Tuning a minibinder against a MarR family regulator

The starting design is a 75-residue, three-helix minibinder set against a DNA-binding MarR family transcriptional regulator from Rhizobiaceae. Every structure and binding effect here comes from computation, not experiment.

Target sequence: MNDTVELAQGMFKLYHQVSRLLNECMMDEGVSLARSKFLFLLACEGPQRSTDIAATLGFAPRTVTEAIDGLERDKLVTREPDPRDRRAKIVSITETGRAVISAAMEPKEKTVKAIFDILEDGQKAQLCEILECLSARTLELQRERDEARLGAAESRATG

Starting binder: SVEEIYQEALDAVKELAETTEHEKVRALAEEFADELEELYEAWVENNYDSELQWQLLDLEQGATDAAEFFTALEQ

A model of the two together, with the target as the first chain:
Amino acid sequence: MNDTVELAQGMFKLYHQVSRLLNECMMDEGVSLARSKFLFLLACEGPQRSTDIAATLGFAPRTVTEAIDGLERDKLVTREPDPRDRRAKIVSITETGRAVISAAMEPKEKTVKAIFDILEDGQKAQLCEILECLSARTLELQRERDEARLGAAESRATG
Amino acid sequence: SVEEIYQEALDAVKELAETTEHEKVRALAEEFADELEELYEAWVENNYDSELQWQLLDLEQGATDAAEFFTALEQ
């Protein structure tokens, strides 16, 4: 299915291009896009373990470990032992970290708006409908996969 | 380490570029490989700068995601 591959490639390419432009614009204010993903999560959801961060952001655990080490080195986060499990560390954003993401919000928002401003309102609405349709289908397939796995586990448990 | 994650991501997109039957996927994989090498060199040349390290880690994740996706799709 060449059309399917081309659509998928186009989506990956566009996402990468947008990410690169956002990163350049945000770096003018002193924070990379990548760094902001971690800081924003901590600012919005509060202190949490690196495993929680990895699960939420969809990053590999090794990537999250290296990322958090860097943030702590730059004093944008702190790590403290989890009182309930001293081998686990709780990651918290600092006041400096909050200031960093606040400074980057306006250039990020302006850049995103500029990207989409080439579309007419009708085109934006159509794009939204297409994206919602694909998202809903993806969630449906995920639910079907989860149900099939549960059914298989129940069959093994009753067999 | 950052270096190990970099090498794994680079190997993955280079393998995708060599094996894919689709020109646009090959071009995407080659773009990732070029960007990874360029950013890694900049990171080393700038004494392992923390902002460049962040950009490298993000690019490594994107490259790995693309390589895994298209390898699975083309099987």

The binder's third helix makes most of the contacts. At one end, its Glu51 and Asp58 form salt bridges with target Arg35 and Lys37. At the other, its Ala66, Phe69 and Phe70 gather around target Phe12. The second helix follows the target from Gln9 to Arg20, and the first reaches target Arg62 and Glu66. Each mutant is built on the best design so far, the current lead.

1. Ser1His with Glu4Tyr is predicted to reduce affinity. Binder His1 gains a hydrogen bond to target Arg62, while Tyr4 loses the glutamate's faint contact with it. Removing negative charge near that arginine may cost more than the new bond returns.

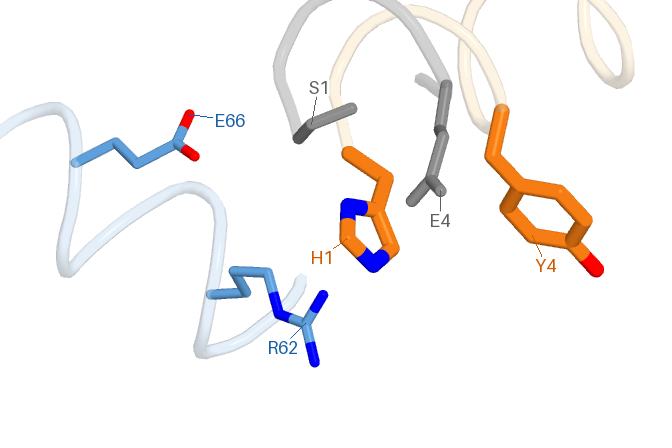
Ser1His and Glu4Tyr beside target Arg62 and Glu66, with old side chains gray, new ones orange and target residues blue. In every panel, a dashed line is a polar contact in that particular model; a bond that most other predictions lack is treated as absent in the text.

2. Phe70Gln versus the current lead: equivalent in predicted binding. The glutamine gives up target Phe12 but stays against Ala8 and Gln9, hydrogen bonding to the latter's backbone. The exchange seems even, and the swap is not kept.

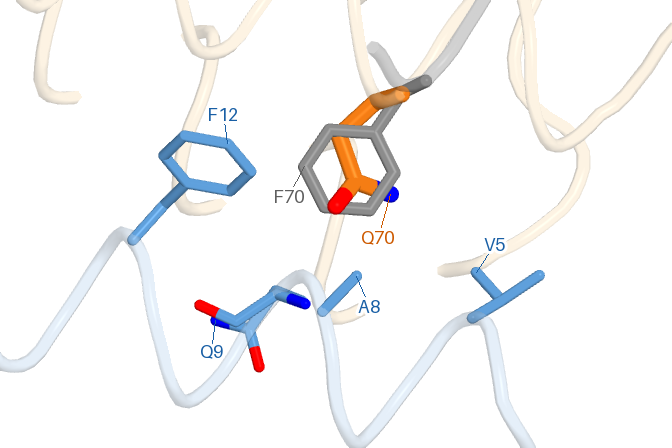
Phe70Gln with target Val5, Ala8, Gln9 and Phe12.

3. Glu8Asp, placed in the current lead, leaves modelled binding about where it was. The shorter acid loses its salt bridge to target Arg62, which suggests that this pairing adds little. Binder Glu8 stays.

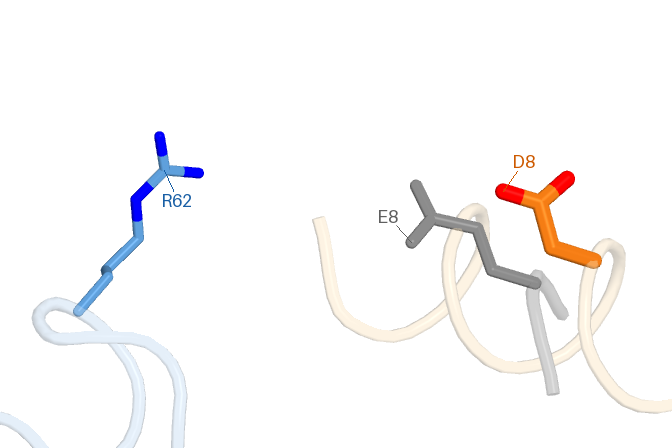
Glu8Asp near target Arg62.

4. If Ala66Tyr goes ahead, the current lead is expected to be outperformed. Both side chains rest on target Phe12, but a ring probably covers it more fully than a methyl group can. The backbone of binder Lys24 also gains a hydrogen bond to target Gln9. This mutant becomes the lead.

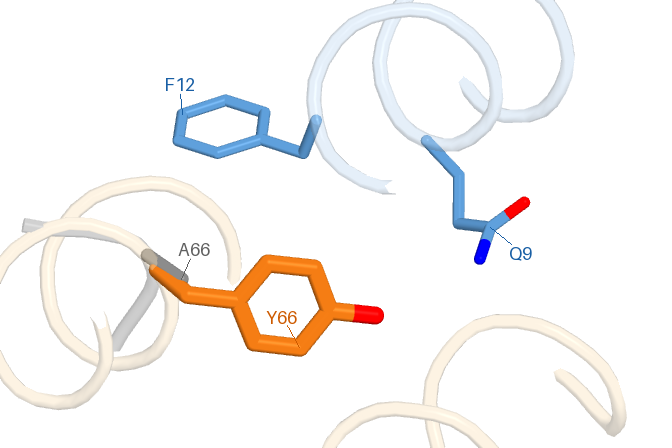
Ala66Tyr with target Gln9 and Phe12.

5. His22Asn is set against the current lead, and its computed binding is indistinguishable. This loop histidine leans on target Val5, whereas asparagine only grazes Val5 and Glu6, so the contact appears dispensable. The lead is unchanged.

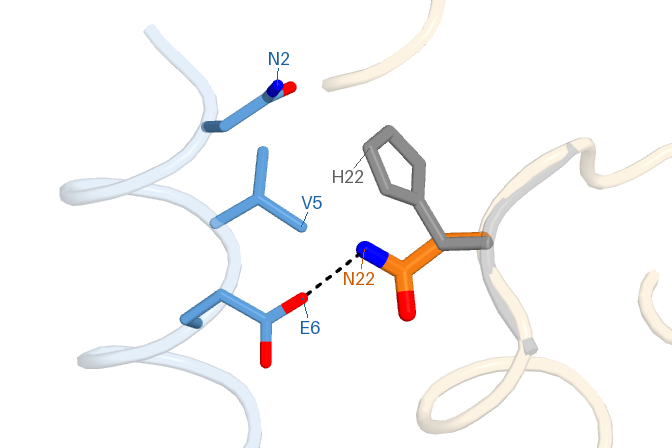
His22Asn near target Asn2, Val5 and Glu6.

6. Together, Trp54Phe, Leu57Val and Tyr66Lys are predicted to reduce affinity sharply. All three positions keep their target partners, so the contacts explain little, though binder Lys24 loses its backbone bond. Lysine may be a poor substitute for a ring against target Phe12, and valine may fit less snugly on target Thr63.

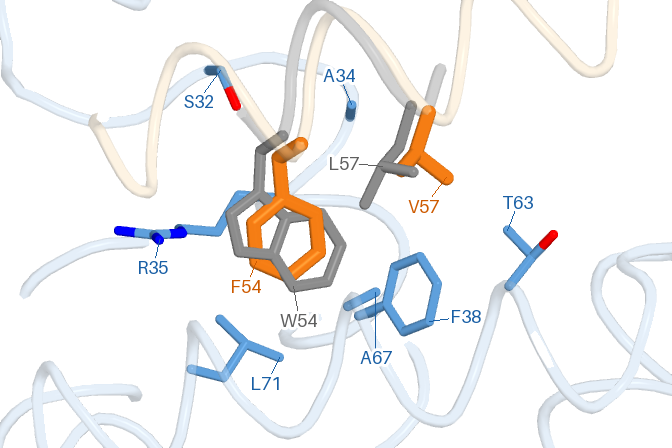
Trp54Phe and Leu57Val among target Arg35, Phe38, Thr63 and Ala67.

7. Trp54Ser, Gly62Asp and Phe69Val versus the current lead: stronger in predicted binding. Binder Ser54 gives up the tryptophan's packing on target Ala34, Phe38, Ala67 and Leu71, but hydrogen bonds to target Arg35. Binder Asp62 brushes target Tyr15, and Val69 stays on target Phe12. New hydrogen bonds join the binder's Ser50 backbone to target Arg35 and binder Gln53 to the target's Glu66 backbone, perhaps because less bulk lets the helix settle. All three swaps carry forward.

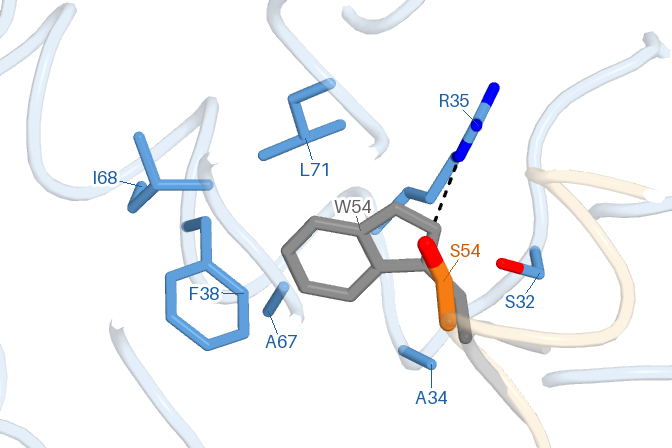
Trp54Ser among target Ala34, Arg35, Phe38, Ala67 and Leu71.

8. Val2Ala, His22Ser and Leu28Glu, placed in the current lead, shift modelled binding unfavorably. The first two swaps loosen contact with target Glu66 and Val5. Binder Glu28 hydrogen bonds to target His16 but leaves Phe12, so lost nonpolar packing is a plausible cause.

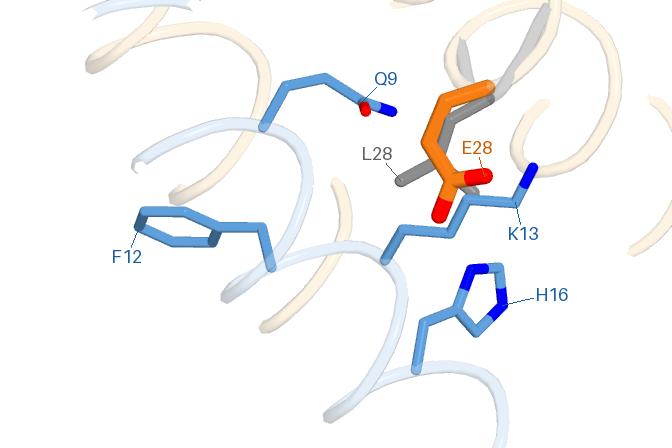
Leu28Glu with target Gln9, Phe12, Lys13 and His16.

9. If Glu31Gln, Leu57Lys and Asp65Ala go ahead, the current lead is expected to remain the better binder. The binder's neutral Gln31 loses the salt bridges to target Lys13 and Arg20. Its Lys57 keeps target Thr63 but drops Glu66 and Ala67, while position 65 remains peripheral. The first helix also loses contacts, and any of these losses could contribute.

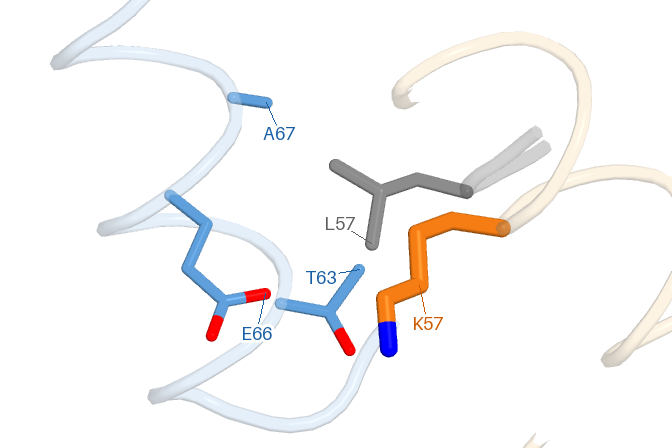
Leu57Lys beside target Thr63, Glu66 and Ala67.

10. A mutant with Leu28Phe, Ala42Gln and Phe70Leu is set against the current lead, and computed binding is about the same. Binder Phe28 keeps the leucine's partners and adds target Gln9, while Leu70 retains only target Phe12. Binder position 42 lies off the interface. Gains and losses may cancel, and the lead stands.

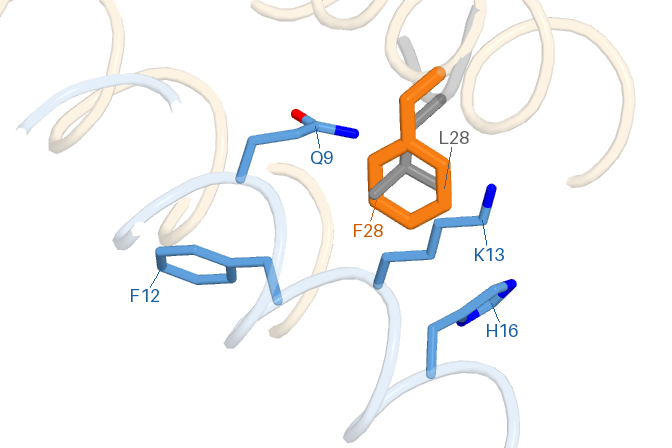
Leu28Phe with target Gln9, Phe12, Lys13 and His16.

11. Phe70Met with Leu73Ile is predicted to enhance affinity. The methionine holds target Ala8, Gln9 and Phe12 but releases Val5, and the isoleucine packs against that valine, which the leucine only skimmed. Binder Tyr66 also gains a hydrogen bond to target Gln9. The pair may fit this patch better together, and both swaps join the lead.

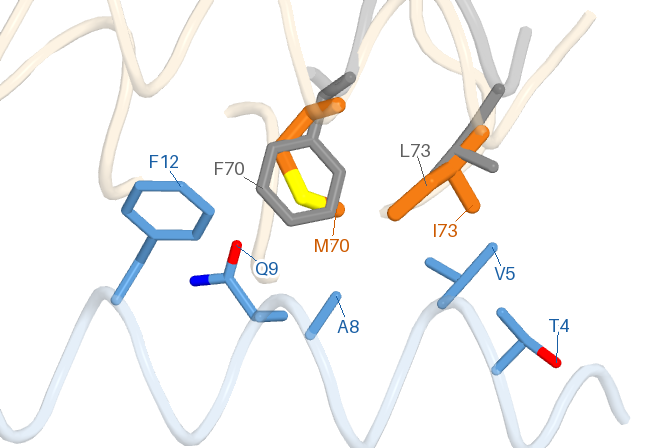
Phe70Met and Leu73Ile along target Val5, Ala8, Gln9 and Phe12.

12. Thr64Ser, Met70Leu and Ile73Leu versus the current lead: equivalent, by prediction. Binder Leu70 loses target Ala8 and Gln9, while Leu73 adds target Thr4, possibly compensating. Binder position 64 makes no lasting contact either way. None of these swaps is kept.

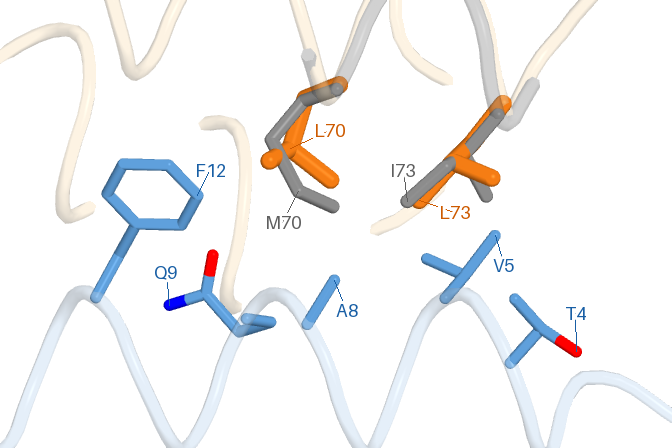
Met70Leu and Ile73Leu along target Thr4, Val5, Ala8 and Phe12.

13. Gln55Phe and Leu57Tyr, placed in the current lead, shift modelled binding far in the unfavorable direction. Binder Phe55 trades target Ser32 for Asn23, and Tyr57 hydrogen bonds to target Glu66 but leaves Ala67. Salt bridges to target Arg62 and Lys13 disappear, suggesting that the added bulk changes how the binder sits.

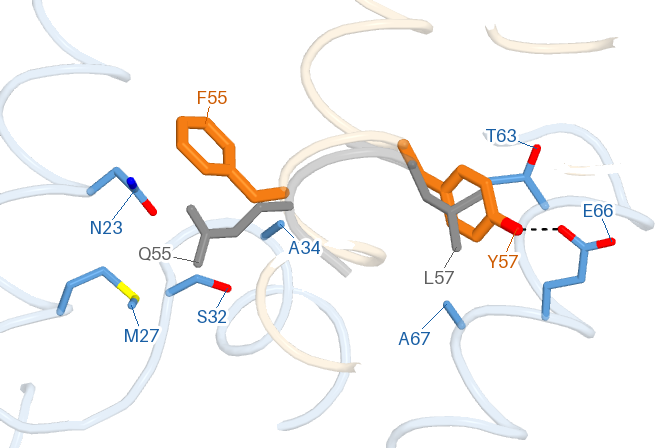
Gln55Phe and Leu57Tyr near target Asn23, Ser32, Thr63, Glu66 and Ala67.

14. If Tyr66Phe and Met70Leu go ahead, the current lead is expected to be matched. Both positions lose target Gln9 but stay on Phe12. This suggests that the ring at binder position 66 matters more than its hydroxyl. The lead remains in place.

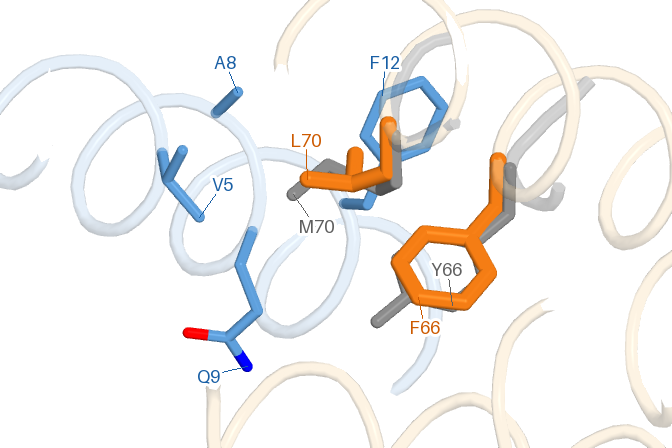
Tyr66Phe and Met70Leu with target Ala8, Gln9 and Phe12.

15. Val25Lys with Glu51Asp is set against the current lead, and its computed binding is inferior. The lysine makes only glancing contact with target Gln9, where the valine packed. The aspartate keeps a hydrogen bond to target Ser32 but loses Met27 and the Arg35 salt bridge, probably for lack of reach. Either swap could be responsible.

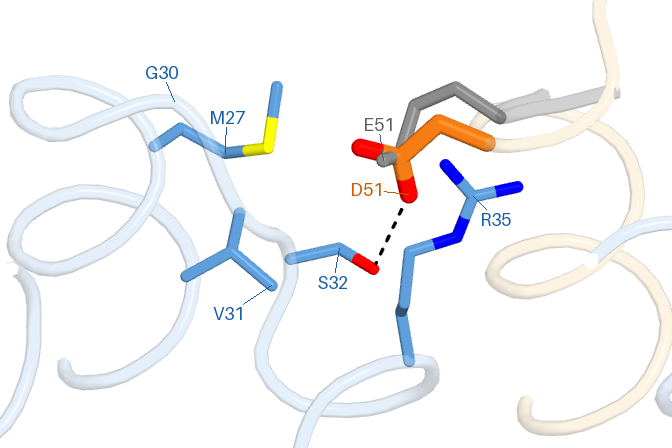
Glu51Asp near target Met27, Ser32 and Arg35.

16. Combined, Glu8Asp, His22Phe and Leu28Val are predicted to reduce affinity. Binder Asp8 keeps the salt bridge to target Arg62 this time, and Phe22 adds target Asn2. The smaller Val28 no longer reaches target Phe12, and hydrogen bonds to target Gln9 and the salt bridge to Lys13 vanish. As in mutant 8, uncovering Phe12 may contribute.

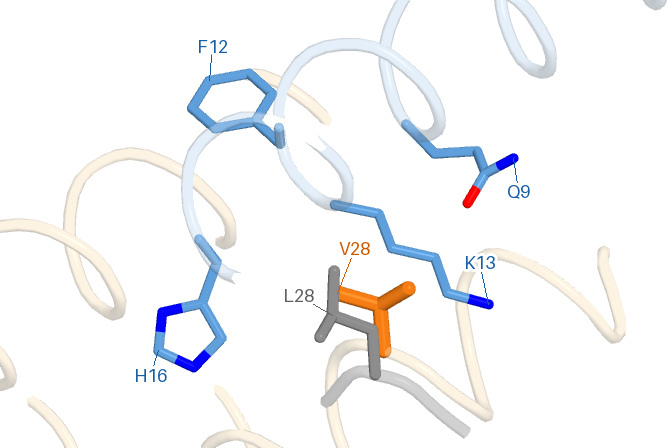
Leu28Val with target Gln9, Phe12, Lys13 and His16.

The best design is mutant 11, predicted to bind far better than the start, with a confidently modelled interface. It carries Trp54Ser, Gly62Asp, Ala66Tyr, Phe69Val, Phe70Met and Leu73Ile.

Final binder: SVEEIYQEALDAVKELAETTEHEKVRALAEEFADELEELYEAWVENNYDSELQSQLLDLEQDATDYAEVMTAIEQ

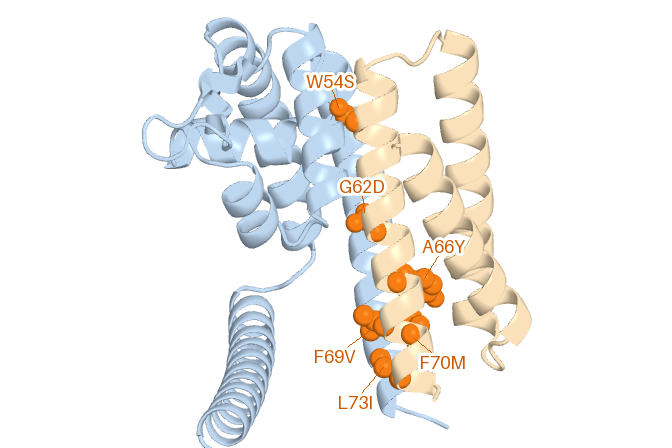
The final complex, with the target pale blue, the binder pale orange and side chains that differ from the start as orange spheres.

So what does this target want? The predictions favor nonpolar cover for its Phe12: an aromatic ring at binder position 66, the only gain traced to a single swap, and leucine or phenylalanine at 28. Binder Met70 and Ile73 extend that cover toward target Val5, although both positions tolerate alternatives.

The favored binder also meets the target's positive charges with acids: Glu31 for Lys13 and Arg20, Glu35 for Arg20, Glu51 for Arg35 and Asp58 for Lys37. It has a small, polar Ser54 beside target Arg35, and Leu57 against target Thr63, Glu66 and Ala67.

The predictions argue against lysine at binder positions 25 or 66, glutamate or valine at 28, a bulky ring at 55, neutralizing Glu4 or Glu31, shortening Glu51, and exchanging Leu57 for valine, lysine or tyrosine. Each of those swaps comes bundled with others, so its individual cost remains uncertain.